The target is an outer membrane lipoprotein from Hyphomicrobiales: MRTVRLLAASAALATLAGCQMAGPGSGPVVRAPSGVEGDWVGTDGVAVSRFSNGAFETYARDTGNKLAQGSYTMRDSRTIDITLTSLIRQTTSSVACSMATPSQLNCTSSTGNQFVLVRRSGVS

The starting antibody Fv, numbered sequentially along each chain: VH: QVQLVQSGAEVKKPGASVKVSCKASGYTFTYYLMNWMRQAPGQGLEWMGWIDPDDGDTKYADKFQGRVTFTLDTSISTAYMELSRLRSDDTAVYYCARREGVEVGALAYWGQGTLVTVSS VL: DVVMTQSPLSLPVTLGQPASISCRSSQSLVNLLDDTLLHWYLQKPGQSPQLLIYKASNRASGVPDRFSGSGSGTDFTLKISRVEAEDVGVYYCMQTLQAPFTFGQGTKLEIK

Backbone model:
């Protein structure tokens, strides 16, 4: 179960970046994912939150068990709206996050609770 | 049973470094965060940071950033805390404690403490 | 940083009488999973801290039922229904909602 944190799938992105560079041998460039996609951790160190293709999921860092699931939408490049259901409590809540930096999300739940998510390094 | 056994007391001069060990037993070492705290004589508890033995990820309290380093030897289930450029106000008992998972979310198991005395 | 404030800092109590310790946080300690990440510890003289209460109201294994925790949001209380001699020590509240994890100043419980 501990390896679930390391199994977060980054969607492979195939982009049709134009062959606009001057160098020989240039082909389509696959761009790294940007924005909110990937794994994020609370500064408390106990849970990993994953954003992938509109899905939002939270896993226990120690066991890999899924704790919550839901969806997100990008309101703009820095503002994320999340609907999330706790699998333990069977309650659904809303969270709004703003991207303070490319690696930090400042989040507020619909009941006013505040927390921070920090982007997990994608390099092991 | 879960047990955390720390290295013995140390006396250091200002400017030196100290490395405290914390040997874990009775559980799978890589499954739980290891936290470090300190307590100056007659004072309260202060969190220094954690290390994840699964991947080596760390979080340091800002006060210690740049002076503290957490390391591991997973082959012997041991965590280490090294504090450099010691000052007299670093005199304290240093504790390791295992963070429980999300069901409890607290530091349930503590080492016995290691007194580090920094004096000229 | 989340500031944790305990009161009283010194608590003399007669054996067999109740005791109550307050802890206040500078922000809500409720996480995205609706857990309240406030914990209580007892540090007996010469010992490491030991967990009494986790997530505001849950007794840790082996803790007598005379200890209870309550509260939500930012205001928390630890109660001891009948103080015994073995309860002497310093009580700390601690939050683990976000780093840096922070403790209250401690409440020293003594038998008077």
């Amino acid at each position: 179960m501990r390896t679930v944190r390391l199994l977060a799938a980054s969607a492979a992105l195939a982009t049709l970046a134009g062959c606009q560079m001057a160098g020989p041998g240039s082909g389509p460039v696959v761009r790294a994912p940007s924005g909110v996609e990937g794994d994020w951790v609370g500064t408390d160190g106990v849970a990993v939150s994953r954003f992938s293709n509109g899905a939002f999921e939270t896993y226990a860092r120690d066991t890999g068990n899924k704790l919550a699931q839901g969806s997100y939408t990008m309101r703009d490049s820095r503002t994320i709206d999340i609907t999330l259901t706790s699998l333990i409590r069977q309650t659904t809540s809303s969270v709004a996050c703003s991207m303070a930096t490319p690696s930090q999300l400042n989040c507020t739940s619909s009941t006013g609770n505040q927390f921070v998510l920090v982007r997990r390094s994608g390099v092991s | 049973q879960v047990q955390l056994v720390q290295s013995g007391a140390e006396v250091k001069k200002p400017g030196a470094s100290v490395k405290v060990s914390c040997k874990a037993s009775g559980y799978t070492f890589t499954y739980y965060l290891m936290n470090w705290m300190r307590q100056a004589p007659g004072q309260g508890l202060e969190w220094m940071g954690w290390i994840d033995p699964d991947d080596g990820d760390t979080k340091y309290a800002d006060k210690f950033q740049g002076r503290v380093t957490f390391t591991l030897d997973t082959s012997i289930s041991t965590a280490y805390m090294e504090l450099s450029r010691l000052r007299s106000d670093d005199t304290a008992v240093y504790y390791c404690a295992r963070r429980e998972g999300v069901e409890v979310g607290a530091l349930a198991y503590w080492g016995q403490g290691t007194l580090v005395t920094v004096s000229s | 940083d989340v500031v944790m404030t305990q009161s009283p800092l010194s608590l003399p109590v007669t054996l067999g009488q109740p005791a109550s310790i307050s802890c206040r946080s500078s922000q809500s300690l409720v996480n995205l999973l609706d857990d309240t990440l406030l914990h209580w510890y007892l540090q007996k003289p010469g010992q490491s801290p030991q967990l009494l209460i986790y997530k505001a109201s849950n007794r840790a294994s082996g803790v007598p039922d005379r200890f209870s925790g309550s509260g939500s949001g930012t205001d928390f209380t630890l109660k001891i229904s009948r103080v015994e001699a073995e309860d002497v020590g310093v009580y700390y509240c601690m939050q683990t909602l976000q780093a840096p994890f922070t403790f209250g100043q401690g409440t020293k419980l003594e038998i008077k």

All structures and outcomes here are computed predictions, not measurements.

The first design combines heavy D55->N with light D34->E. Heavy D55 forms a salt bridge with target R120, while light D34 rests against target R89 and makes a backbone hydrogen bond to it. The modeled complex suggests that the pair tightens binding relative to the start, and it becomes the baseline, the design to build on and beat.

Heavy N55 gives up the salt bridge, but the longer light E34 keeps both contacts and adds a hydrogen bond to target T91. Light Q27 and L32 also gain contacts with target Q114 and F56, respectively. The extra reach may help, though neither substitution is tested alone.

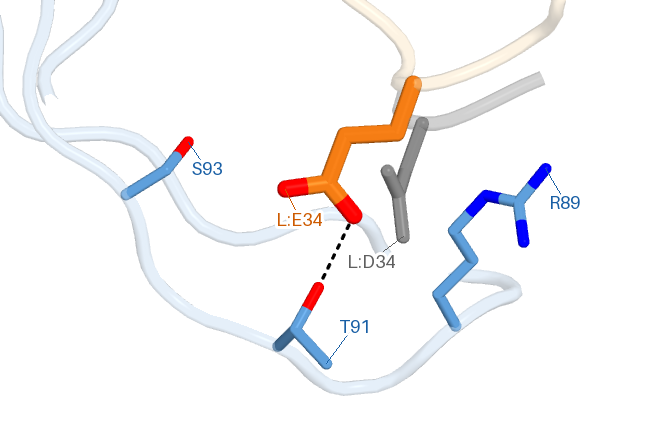
Light D34->E beside target R89, T91 and S93, with the old side chain gray, the new one orange and target residues blue. Dashes in these pictures mark polar contacts in a single prediction; the text counts only contacts that most of the models share.

Next comes light L33->Y, at a leucine that lies against target T58 and L67. According to the structural model, binding is essentially unaffected, so the baseline stands. Tyrosine keeps that packing and hydrogen-bonds to target T58, but the contacts with target Q114 and F56 disappear, perhaps canceling the benefit.

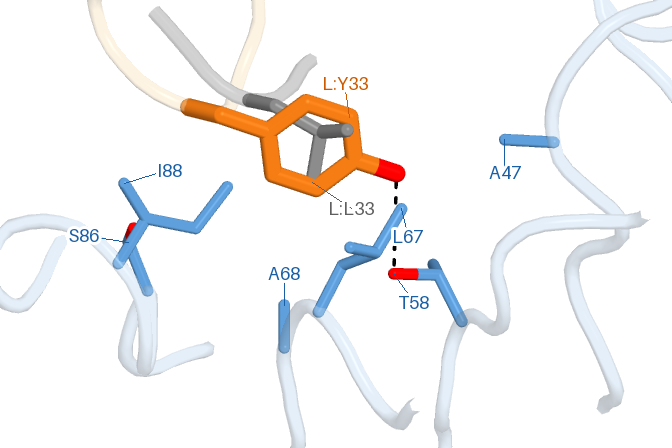
Light L33->Y near target T58, L67 and I88.

Light L37->F enlarges a CDR-L1 residue that only grazes target D44. After this substitution, the binder is predicted to lose affinity relative to the baseline, and leucine stays. The ring makes no closer contact, and the interactions with target Q114 and F56 again vanish. Since the previous design lost them too, they do not readily explain the decline.

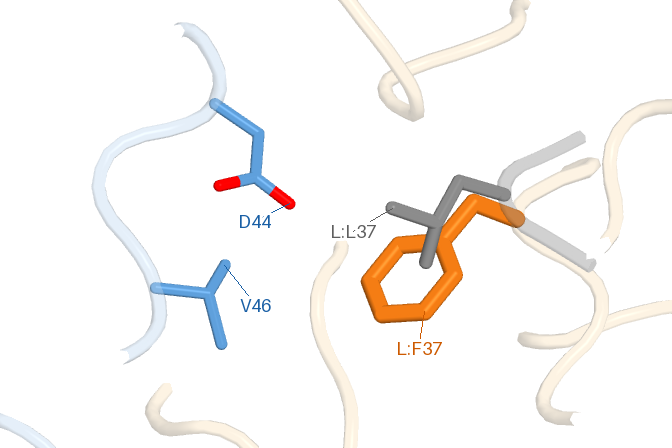
Light L37->F near target D44 and V46.

Light L33->F is then paired with light F101->L. The leucine contacts target T58 and L67, and the phenylalanine, in CDR-L3, leans on target D44. The modeled complex suggests little change in binding, and neither substitution is kept. Light F33 preserves the leucine's contacts, while light L101 has no stable partner. Position 33 appears to accept a ring without clearly profiting from it.

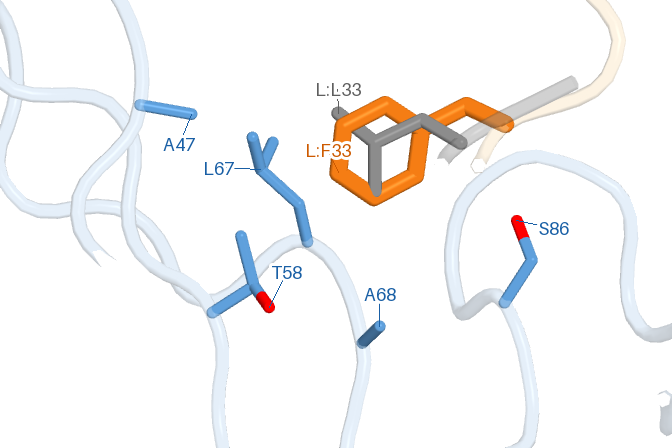
Light L33->F near target T58, L67 and A68.

Light A99->N alters a CDR-L3 residue that makes a backbone hydrogen bond to target T43. According to the model, it increases binding, giving a new baseline. Asparagine settles against target T43, the backbone bond now comes from light L97, and heavy Y31 gains contact with target D62. The larger side chain probably seats the loop more snugly.

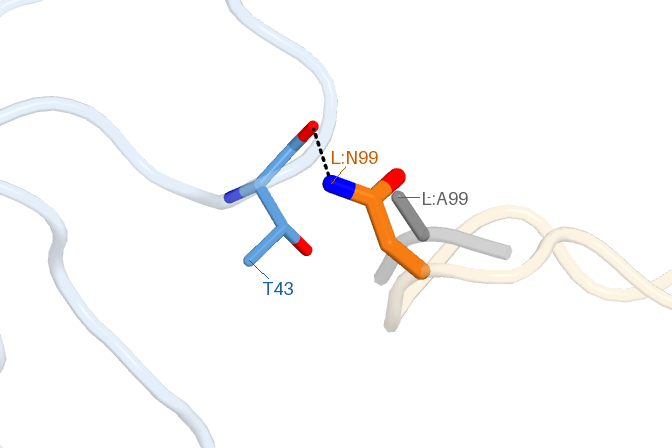
Light A99->N beside target T43.

Heavy W50->L and light N99->S change two neighbors of target T43: the tryptophan hydrogen-bonds to its backbone, and the asparagine rests against it. With both, the binder is expected to lose affinity, so the baseline holds. Leucine cannot donate that side-chain bond, and serine scarcely reaches the threonine. Either loss could be responsible.

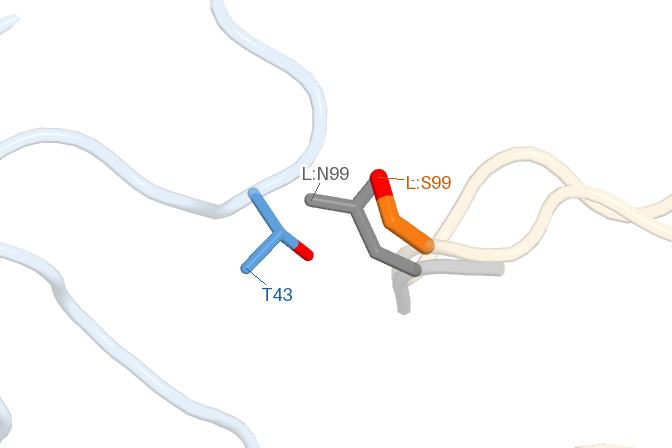
Light N99->S beside target T43.

Light L97->N replaces the leucine whose backbone bonds to target T43. The modeled complex suggests looser binding than the baseline, and the substitution is dropped. The backbone bond survives, so the contacts offer no direct explanation. A polar amide may be a poorer neighbor for target F115.

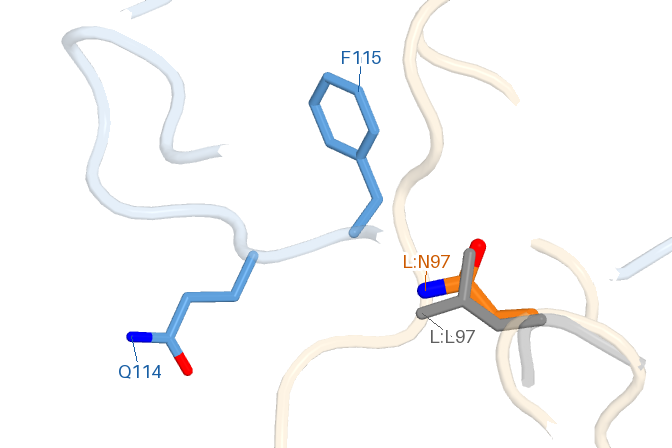
Light L97->N near target Q114 and F115.

Another design joins heavy G101->Y to the reversion light E34->D. The CDR-H3 glycine brushes target D62, and the glutamate contacts target R89. According to the model, binding decreases sharply, and both are discarded. No reliable binding arrangement emerges, so new contacts cannot be assigned. The loop may lack room for tyrosine or need glycine's flexibility, but the two substitutions' effects cannot be separated.

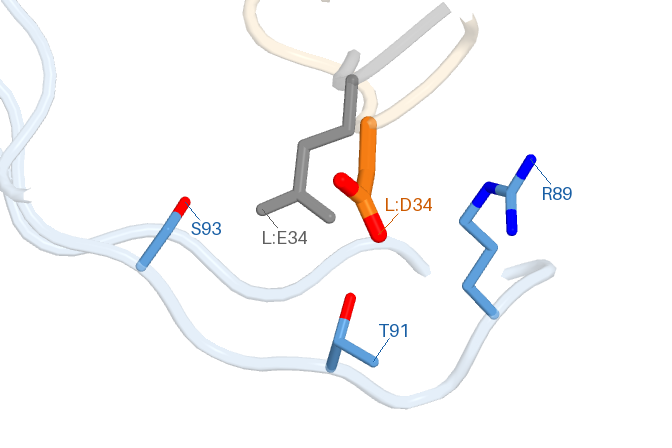
Light E34->D near target R89, T91 and S93.

Heavy E100->S and light Q98->L change two lightly engaged residues, the first skimming target V46 and the second target T43, Q114 and F115. The binder is predicted to gain affinity, and both join the baseline. Heavy S100 remains marginal, whereas light L98 nestles against target V116. Leucine plausibly suits this hydrophobic stretch of strand, although removing the glutamate's charge could also contribute.

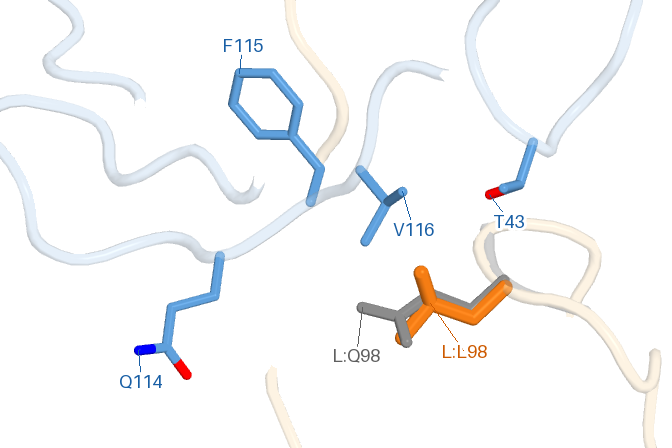
Light Q98->L among target T43, Q114, F115 and V116.

In CDR-H1, heavy T30->D accompanies heavy Y31->F. Both original residues make backbone hydrogen bonds to target R61, and the tyrosine also lies against target D62. The modeled complex suggests about the same binding, leaving the baseline in place. All these contacts persist, probably because none needs the hydroxyl groups that were removed.

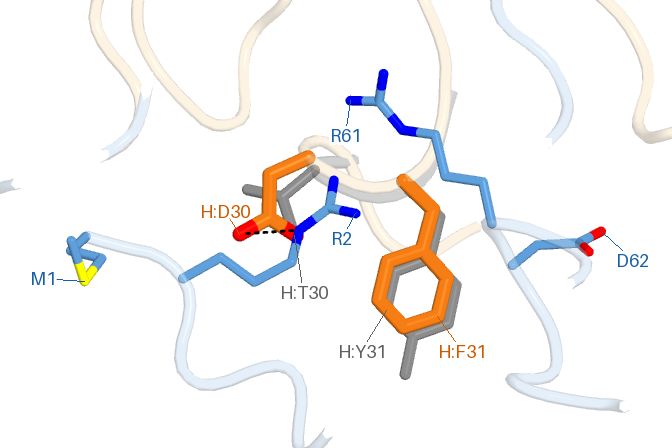
Heavy T30->D and Y31->F near target R61 and D62.

Heavy Y31->D puts a small acid in place of that same ring against target D62. According to the model, this increases binding, and it is carried forward. Aspartate keeps the backbone bond to target R61 and loses the packing, so contacts alone do not explain the gain. Its charge may complement the nearby arginine, though no salt bridge appears.

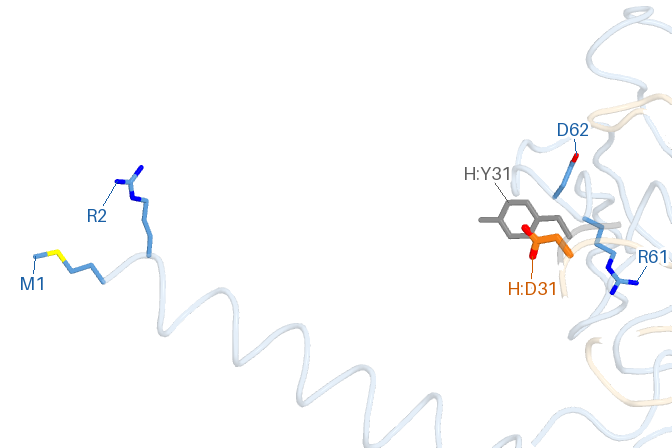
Heavy Y31->D near target R2, R61 and D62.

Light V30->D introduces an acid where valine rests on target N113. The binder is predicted to suffer a large loss in affinity, so valine stays. The model cannot place this variant on the target with confidence. A likely cause is the cost of stripping water from a charge at a packing site.

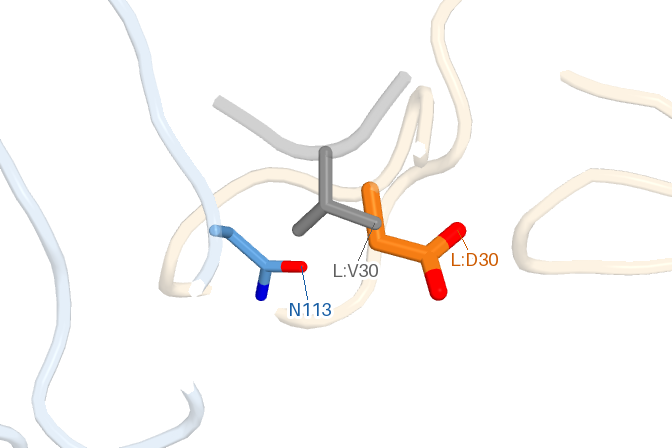
Light V30->D, overlaid on the baseline's pose, beside target N113.

Heavy G101->D revisits the glycine at the edge of target D62. The modeled complex suggests much looser binding, and the baseline is retained. Aspartate still hardly touches the target, but its neighbors' contacts shift: heavy V102 gains target V46 and A60, while heavy R99 loses target G45 and heavy E103 loses target L67. Charge repulsion is possible, but a need for glycine's small size or flexibility would also fit the tyrosine design.

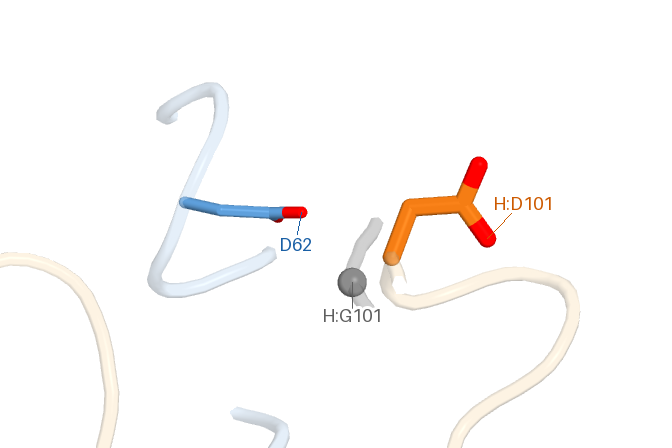
Heavy G101->D beside target D62.

Heavy D31->Y is next combined with heavy G105->S. The aspartate bonds through its backbone to target R61, and the glycine lightly touches target D44 and V46. According to the model, the pair decreases binding, so neither is adopted. Tyrosine regains target D62 and serine meets target D44, while heavy R99 stops packing against target G45. Undoing the favorable aspartate may account for the decline, leaving serine's own effect uncertain.

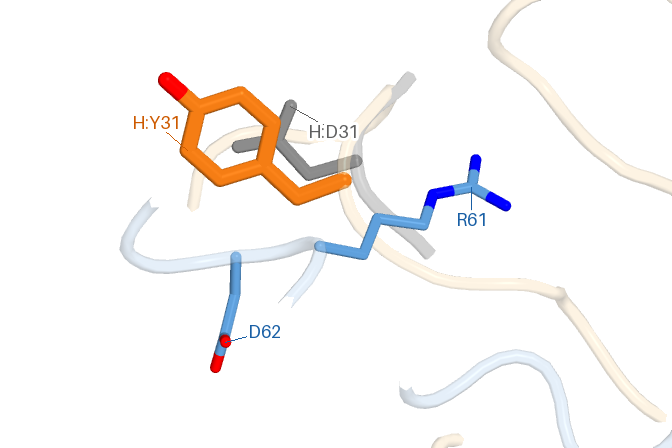
Heavy D31->Y near target R61 and D62.

The best design overall carries heavy Y31->D, D55->N and E100->S with light D34->E, Q98->L and A99->N. It is predicted to bind far better than the start.

Its sequence: VH: QVQLVQSGAEVKKPGASVKVSCKASGYTFTDYLMNWMRQAPGQGLEWMGWIDPDNGDTKYADKFQGRVTFTLDTSISTAYMELSRLRSDDTAVYYCARRSGVEVGALAYWGQGTLVTVSS VL: DVVMTQSPLSLPVTLGQPASISCRSSQSLVNLLEDTLLHWYLQKPGQSPQLLIYKASNRASGVPDRFSGSGSGTDFTLKISRVEAEDVGVYYCMQTLLNPFTFGQGTKLEIK

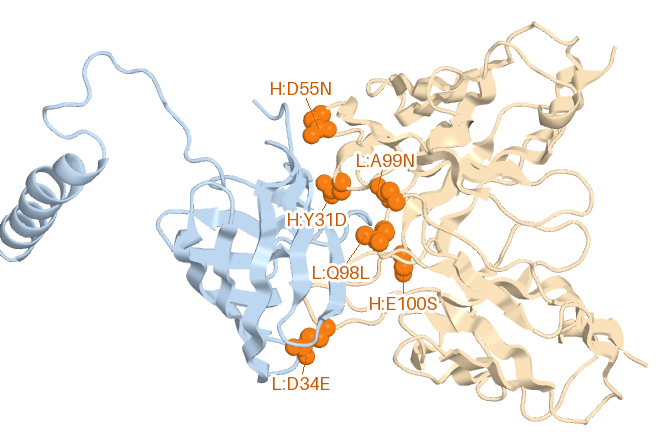
The final complex, with the target pale blue, the binder pale orange and the substituted side chains as orange spheres.

The predictions favor a binder that closely surrounds the target's T43 to V46 loop, using hydrogen-bond donors at heavy W50 and R99, the backbone of light L97, and packing from heavy L33 and light N99 and F101. They favor acids near the target's arginines: heavy D31 and D52 by R61, heavy D54 by R120, and light E34 and D35 by R89. Leucines at light 32, 97 and 98 suit the hydrophobic surface around target F115, while light 33 accepts leucine or an aromatic ring.

They also favor keeping glycine at heavy 101, and avoiding an acid at light 30, phenylalanine at light 37, asparagine at light 97, or smaller residues at heavy 50 and light 99 together.